Tuning an antibody against a peptidase M20 domain protein

The target, a peptidase M20 dimerisation domain-containing protein from Homalodisca liturata, possibly just one domain of it: MASILSHAPRNPEVPIVAVENFLVELSPDKWYDVGAIVLSDIVRGLTLESFTQMTPVPSAIVAMAQEETPADYLTSAQGFKIPIGSLMASNLHVHPSEWHQAMTGVSRREMILLAARSLVNIYKNSLL

The starting antibody Fv: VH: QVQLVQSGAEVKKPGSSVKVSCKASGGTFPNSNISWVRQAPGQGLEWMGGISQLFDYANYAQKFQGRVTITADESSAYMELSSLRSEDTAVYYCATEGIIGTFNFIGYWGQGTLVTVSS VL: DIQMTQSPSTLSASVGDRVTITCRASQNVDEKLAWYQQKPGKAPNLLIYKASKLATGVPSRFSGSGSGTEFTLTISSLQPDDLATYYCQQNFGRFTFGQGTKVEVK

Predicted starting complex, target first:
Amino acid sequence: MASILSHAPRNPEVPIVAVENFLVELSPDKWYDVGAIVLSDIVRGLTLESFTQMTPVPSAIVAMAQEETPADYLTSAQGFKIPIGSLMASNLHVHPSEWHQAMTGVSRREMILLAARSLVNIYKNSLL
Amino acid sequence: QVQLVQSGAEVKKPGSSVKVSCKASGGTFPNSNISWVRQAPGQGLEWMGGISQLFDYANYAQKFQGRVTITADESSAYMELSSLRSEDTAVYYCATEGIIGTFNFIGYWGQGTLVTVSS
Amino acid sequence: DIQMTQSPSTLSASVGDRVTITCRASQNVDEKLAWYQQKPGKAPNLLIYKASKLATGVPSRFSGSGSGTEFTLTISSLQPDDLATYYCQQNFGRFTFGQGTKVEVK
């Protein structure tokens, strides 16, 4: 997350927002895809975040991604070498942008918009 | 090696339906994904749809939306095509999807089932 | 659905010739492309996966290249056993095949 923010256009008066998805294991063999939306306000020294709803990912898909990821790649903090979304989409016979919709009936775009609306209010409240 | 054995040839009238079966000899399908592909006489290959048993999710080629239904259990897969026309005369293949690394491909094919639609 | 267009539709070549078949996708499919060989009366067999990798047991005279929207299958020295119809297939979304390229002997 921090590395994405370092490449944003330079205007220190304007907060920078970035979106990044990651996997979380909430209990043994129960994996979920989650979007994080991060706001960085350099002038005020604030870093705030909000999260999307979770989408379940079968452990078989996680195992496939782990098998294709070299050990040194994981130490680079890049996550799995092969994006989970690509594996999900391939197995569902859908376009890579559609697998959240296929799994949940809710698009990734809608998940992000809801989390972003939350973040806007969190940010406004932090200014009071 | 898993062999896929399909039901026998069928002759159908226009407007009817056909259900072709596909069975994994000696047990269960080796993978969770099963595809159906057809080939009209002298024509190319045409993917009709597939089912993922891992997700219990079927998806269909746009051309066949609304006319095709694909189902499966652990040892058998089925393809039903409705509102048949003469243009649906073809050999219908079931196939398991193979995996090399993380690449899915159409790997182990059944022998094919000829469906003839004649008026 | 993503359309796959092969060129040429039919190709005549002599034994020993270098044969090139192209496949174009209507949108980006990354490296999610396979090539299949089909001989008369038989089901197709996988030749190339992930655009450029040879399937097990495929002779080294076959090669694949490309990514995104343009892909090529090459037979470096055509053999009698290679007389067949060749199909590209994308697995980026709902699967689609190219229309096929029939390779014939001059």

The site combines a hydrophobic patch, including Pro58, Ile61, Met88, Leu92 and Met103, with a polar stretch where a helix carrying Ser90 and Asn91 runs into a loop at His93. Glu68 and Ile82 lie under CDR-H3. Numbering is sequential along each chain; antibody residues are marked VH or VL, and unmarked residues are the target's. Every structure and effect we discuss is a model's prediction, unverified by experiment.

We begin with threonine in place of VH Tyr57, alanine in place of VH Glu97 and lysine in place of VL Arg94. Predicted binding is much weaker. The tyrosine lay against Leu92, Val94 and Ala102, the glutamate hydrogen-bonded to His93, and the arginine only brushed that histidine. The model cannot place the new design reliably, so lost packing and a lost hydrogen bond are only plausible causes. The start remains our working design.

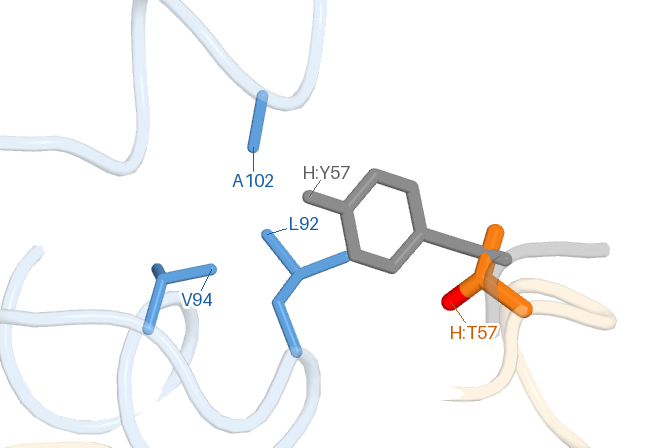
Threonine in place of VH Tyr57, near Leu92, Val94 and Ala102, with the old side chain gray, the new one orange and target residues blue. Each close-up shows one of several predicted models, with close polar atoms joined by dashes; the text counts only contacts that most of the models share.

Next come aspartate in place of VH Asn33, threonine in place of VH Ile51 and tyrosine in place of VH Leu54. The set is predicted to be harmless, but no improvement, and we leave it. The aspartate still hydrogen-bonds to Asn91, the threonine hardly reaches the target, and the tyrosine adds Asn91 to the leucine's contacts with Pro58, Ala60 and Ile61. New hydrogen bonds nearby may be offset by lost packing, such as VH Phe55 against Ile61.

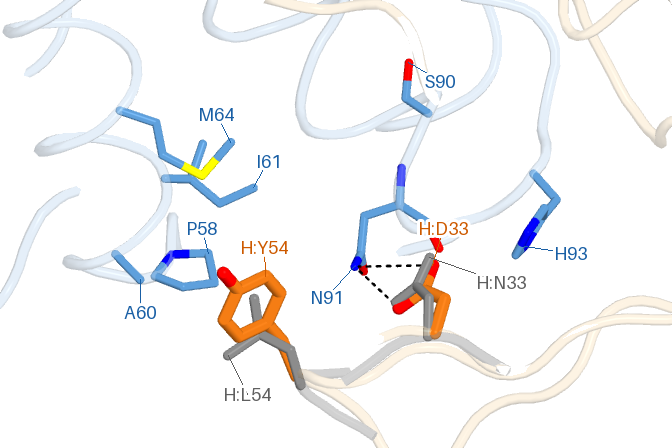
Tyrosine in place of VH Leu54 and aspartate in place of VH Asn33, with Pro58, Ala60, Ile61, Asn91 and His93.

With alanine in place of VH Leu54 and phenylalanine in place of VL Gly93, we expect a much weaker binder. No trustworthy pose emerges. Alanine may be too short to cover Pro58, Ala60 and Ile61, and the ring may fit poorly where glycine skimmed the His93 loop.

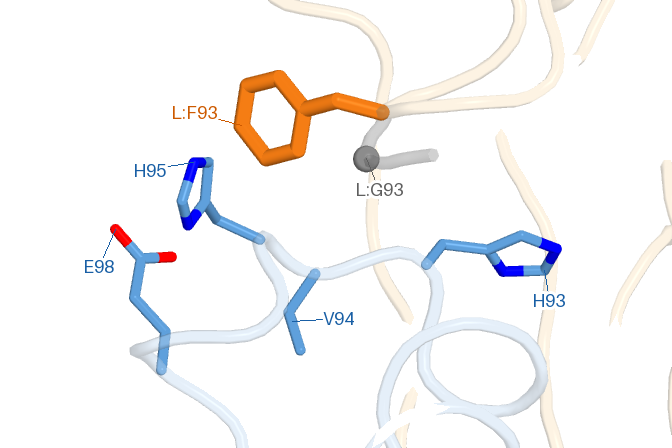
Phenylalanine in place of VL Gly93, beside His93, Val94 and His95.

Histidine in place of VL Asn91, with tryptophan in place of VL Gly93, is predicted to be harmful. The original residues only grazed Ser90 and the His93 loop. Added bulk could disturb CDR-L3, but the pose is too uncertain for contacts to tell us.

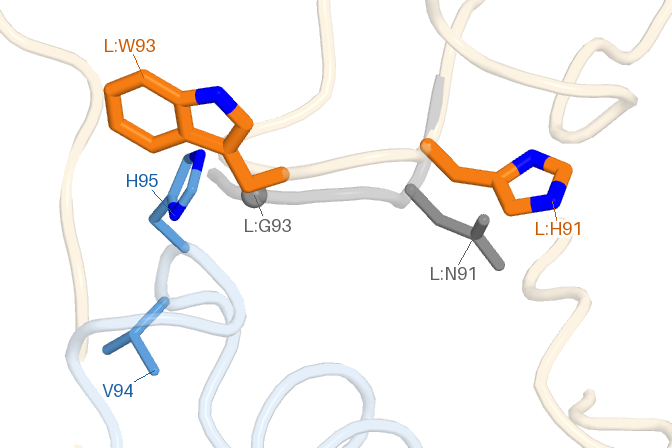
Tryptophan in place of VL Gly93 and histidine in place of VL Asn91, with Val94 and His95.

Now take glycine in place of VH Thr102 and leucine in place of VL Phe92. The modelled interaction gets stronger, and this becomes the working design. Leucine keeps the ring's contacts with His95 and Pro96, while glycine largely gives up the threonine's packing against Met64, Glu68, Ile82 and Leu87. The contacts do not explain the gain, though a more flexible CDR-H3 might settle more comfortably.

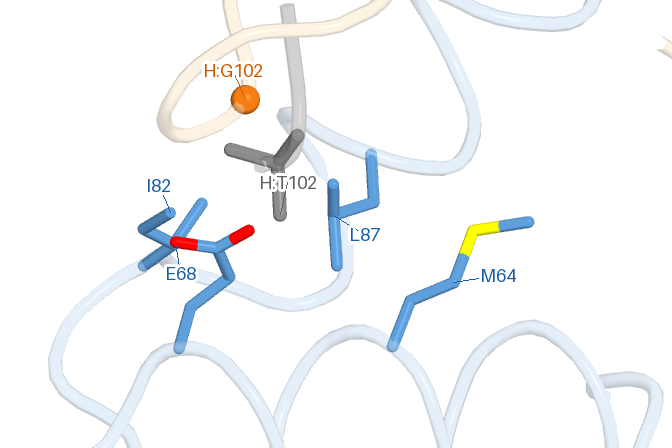
Glycine in place of VH Thr102, with Met64, Glu68, Ile82 and Leu87.

Lysine in place of VH Tyr57, tyrosine in place of VH Gly101 and tryptophan in place of VL Phe95 are together predicted to destabilize the complex. The new tyrosine gains packing and a backbone hydrogen bond with Glu68, and tryptophan still meets His93. Lysine, however, keeps Leu92 while losing Val94 and Ala102, so poorer cover of that hydrophobic surface may be the cost.

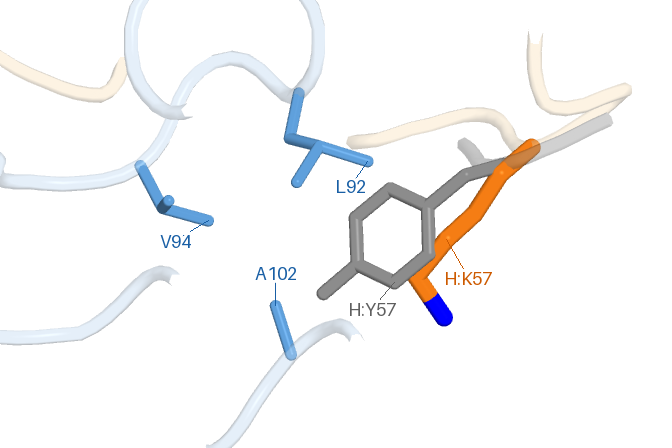
Lysine in place of VH Tyr57, with Leu92, Val94 and Ala102.

With isoleucine in place of VH Gly101 and phenylalanine back in place of VL Leu92, predicted binding is much weaker. Isoleucine presses on Glu68, which glycine only skimmed, and phenylalanine meets His95 and Pro96 as leucine did. A branched hydrocarbon is a poor partner for a carboxylate, but the returning ring could also be responsible.

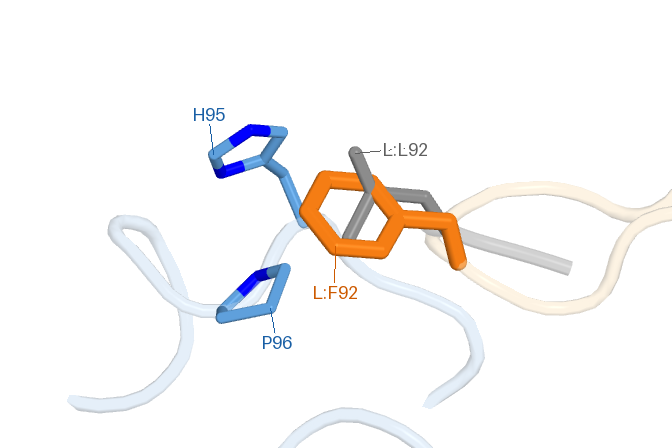
Phenylalanine in place of VL Leu92, with His95 and Pro96.

Arginine in place of VH Ile100 and tyrosine in place of VH Phe103 are predicted to be helpful, and we carry both forward. Neither old side chain held a steady contact; the tyrosine still has none, and the arginine just reaches Glu68, a complementary charge. Their neighbors change more: VH Ile99 now rests on Ser90, the VH Gly102 backbone hydrogen-bonds to that serine, and VH Asn104 bonds to its backbone. The benefit may come from reseating the loop.

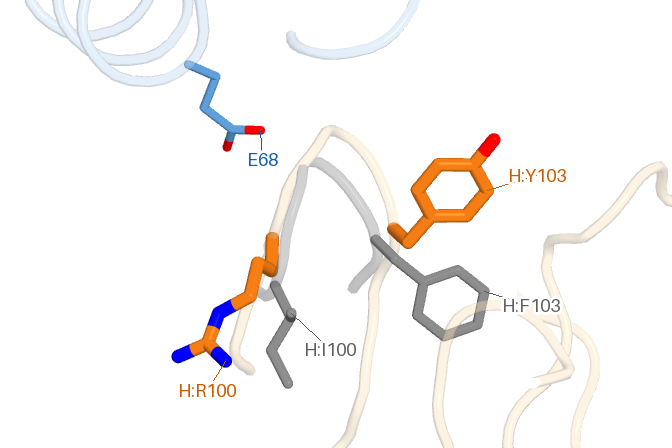
Arginine in place of VH Ile100 and tyrosine in place of VH Phe103, with Glu68.

A design with arginine in place of VH Gly50 and isoleucine in place of VL Gly93 is expected to be a much weaker binder. Both glycines had little contact; now arginine hydrogen-bonds to Ser90 and His93, and isoleucine touches Val94. But VH Trp47 loses His93, VH Asn33 loses the Asn91 backbone and VH Leu54 loses Ala60. The new bonds seem to come at the price of the existing fit.

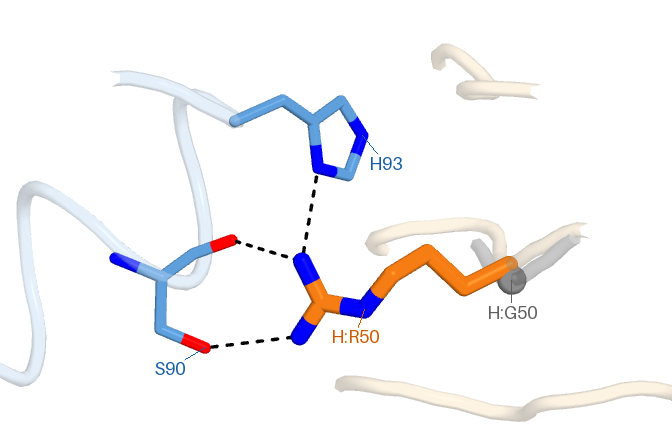
Arginine in place of VH Gly50, with Ser90 and His93, the old antibody laid onto the new pose.

With threonine in place of VH Ser52 and lysine in place of VH Tyr57, the modelled interaction gets weaker. Threonine engages Asn91 more closely than serine did and bonds to its backbone, while VH Asn33 loses its own bond there. Lysine again keeps Leu92 and gives up Ala102, which strengthens our suspicion that this surface prefers the ring.

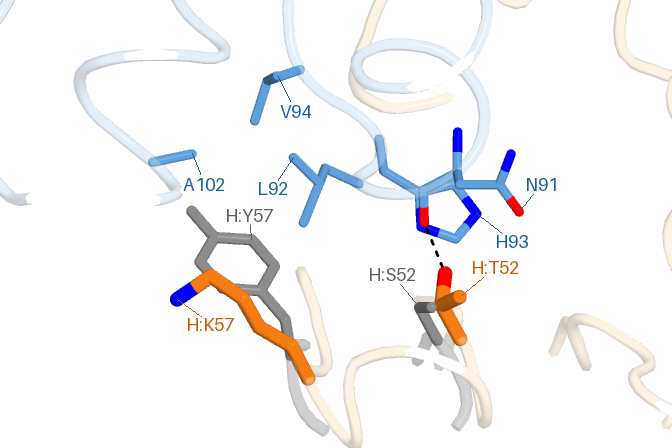
Lysine in place of VH Tyr57 and threonine in place of VH Ser52, with Asn91, Leu92 and Ala102.

Threonine in place of VH Asn104 and serine in place of VL Asn91 leave predicted binding about the same, so the working design stands. VL position 91 has no steady contact either way. Threonine drops the asparagine's hydrogen bonds to Ser90, and the VH Gly102 bond goes too. VL Arg94 gains a backbone bond with His93 and VH Leu54 reaches Pro58, perhaps in compensation.

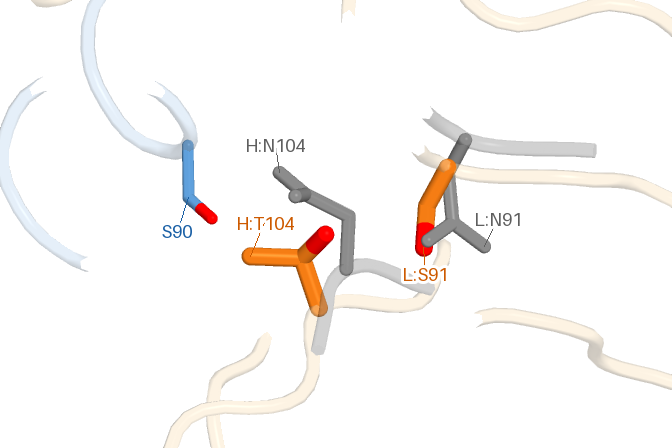
Threonine in place of VH Asn104 and serine in place of VL Asn91, with Ser90.

Tyrosine in place of VH Leu54, leucine in place of VH Gly102 and histidine in place of VL Arg94 are predicted to destabilize the complex severely. The tyrosine trades Ile61 for Met64 and Asn91, and the histidine, like the arginine, only brushes His93. Leucine touches Ser86 but loses the glycine's backbone bond to Ser90, and the VH Gly101 backbone lets go of Glu68. Since this tyrosine was tolerated earlier, a displaced CDR-H3 is the likelier explanation.

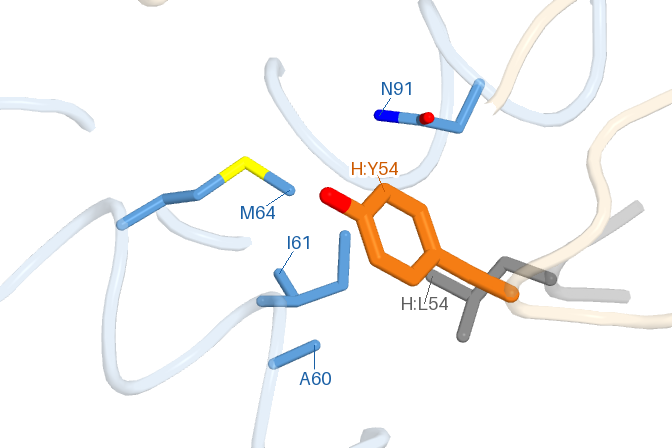
Tyrosine in place of VH Leu54, with Ala60, Ile61, Met64 and Asn91.

Aspartate in place of VH Gly50, with tyrosine in place of VH Phe55, is predicted to be very harmful. Aspartate hydrogen-bonds to His93, but VH Asn59 loses its bond to that residue's backbone and VH Glu97 loses its packing there. The tyrosine no longer touches Ile61 or Asn91. Crowding around His93 and a hydroxyl in a hydrophobic patch are both plausible costs.

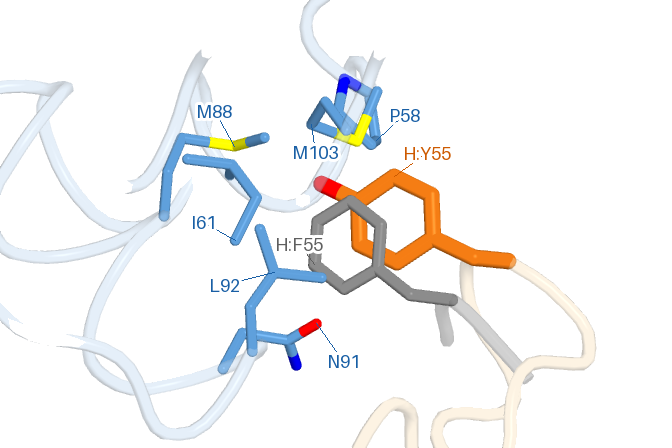
Tyrosine in place of VH Phe55, with Pro58, Ile61, Met88, Asn91, Leu92 and Met103.

Now consider valine in place of VH Asn33, leucine in place of VH Phe55 and histidine in place of VH Tyr103. Predicted binding is stronger, and this becomes the working design. Valine replaces a hydrogen bond to the Asn91 backbone with packing against that residue, which VH Ser52 joins. Leucine keeps the ring's contacts except Ile61, histidine grazes Ser90, and VL Arg94 gains a backbone bond with His93. Compact side chains may allow a closer fit, though no single substitution can be credited.

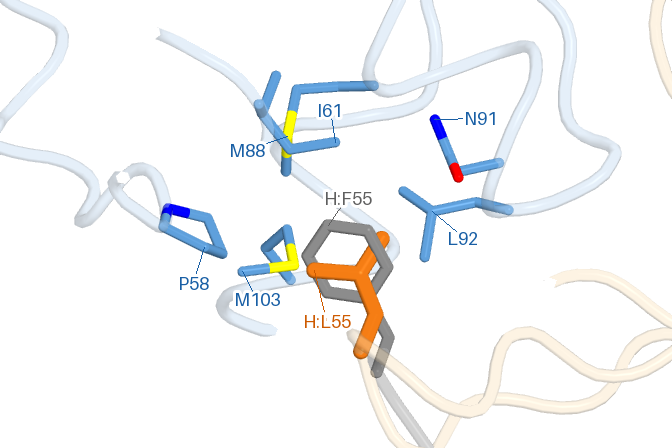
Leucine in place of VH Phe55, with Pro58, Ile61, Met88, Asn91, Leu92 and Met103.

Isoleucine in place of VH Leu54, proline in place of VH Glu97 and tyrosine in place of VL Gly93 give what is expected to be a far weaker binder. The model finds no dependable pose. Proline cannot supply the glutamate's hydrogen bond to His93 and may distort the base of CDR-H3, while the tyrosine adds bulk beside the same histidine.

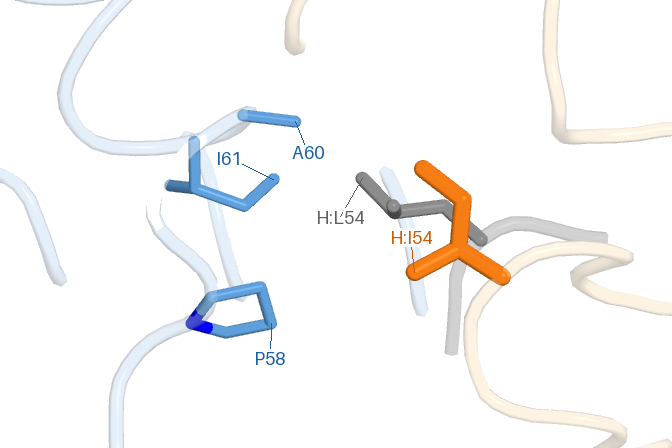
Isoleucine in place of VH Leu54, with Pro58, Ala60 and Ile61, the variant laid onto the earlier design's pose.

Isoleucine in place of VH Leu54, now with leucine in place of VL Gly93, is predicted to be harmless, without gain, and is not kept. Isoleucine holds Ala60 and Ile61 and adds Pro58, while leucine reaches Val94. So the isoleucine probably did not cause the previous loss, and VL position 93 need not be glycine.

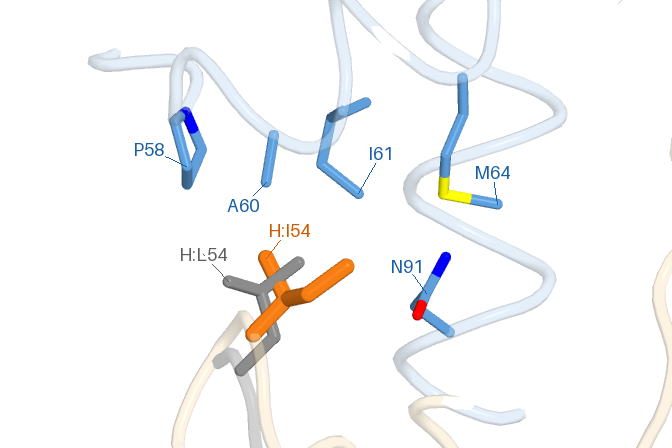
Isoleucine in place of VH Leu54, with Pro58, Ala60, Ile61, Met64 and Asn91.

With tryptophan in place of VL Gly93 and lysine in place of VL Phe95, the modelled interaction gets weaker. Tryptophan leans on His95, and lysine still contacts His93. The contacts offer no clear cause, although a charged, flexible chain may support a histidine less well than a ring does.

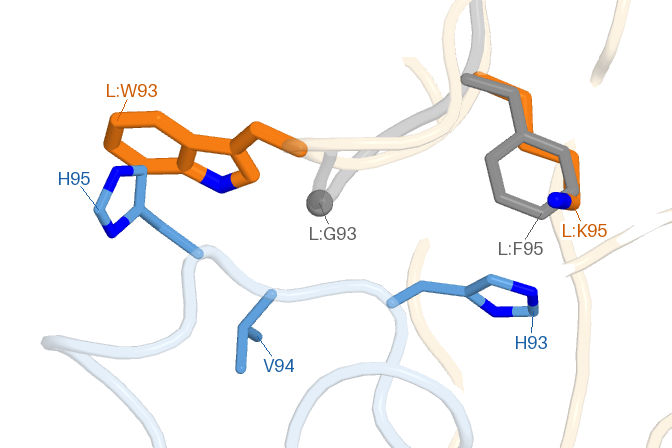
Tryptophan in place of VL Gly93 and lysine in place of VL Phe95, with His93, Val94 and His95.

Our best design therefore carries VH Val33, Leu55, Arg100, Gly102 and His103, all on that chain, together with VL Leu92. It is expected to be a much stronger binder than the start, with moderate confidence in the modelled interface.

Its sequence: VH: QVQLVQSGAEVKKPGSSVKVSCKASGGTFPNSVISWVRQAPGQGLEWMGGISQLLDYANYAQKFQGRVTITADESSAYMELSSLRSEDTAVYYCATEGIRGGHNFIGYWGQGTLVTVSS VL: DIQMTQSPSTLSASVGDRVTITCRASQNVDEKLAWYQQKPGKAPNLLIYKASKLATGVPSRFSGSGSGTEFTLTISSLQPDDLATYYCQQNLGRFTFGQGTKVEVK

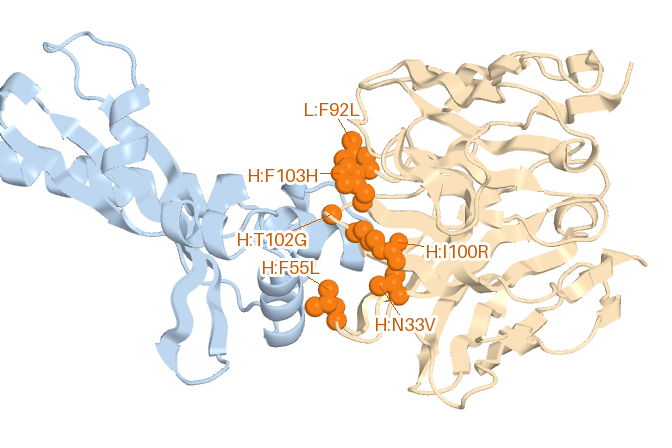
The whole final complex, with the target pale blue, the antibody pale orange and side chains that differ from the start as orange spheres.

What does this target want? Remembering that substitutions always came in groups, the predictions favor hydrophobic cover from CDR-H2: leucine or isoleucine at VH 54 over Ala60 and Ile61, leucine at VH 55 against Pro58, Met88, Leu92 and Met103, and tyrosine at VH 57 over Leu92 and Ala102. They favor keeping His93 surrounded, with hydrogen bonds from VH Glu97 and VH Asn59 and packing from VH Trp47 and VL Phe95. Compact side chains suit the surface at Asn91, as with VH Val33, and at His95 and Pro96, as with VL Leu92. In CDR-H3, they favor glycines at VH 101 and 102, whose backbones reach Glu68 and Ser90, flanked by polar residues.

The predictions argue against losing VH Glu97, against lysine at VH 57, and against charged side chains at VH 50, bulky ones at VH 101 or 102 and aromatic ones at VL 93. On this surface, an added contact appears to be worth little if it unseats those already in place.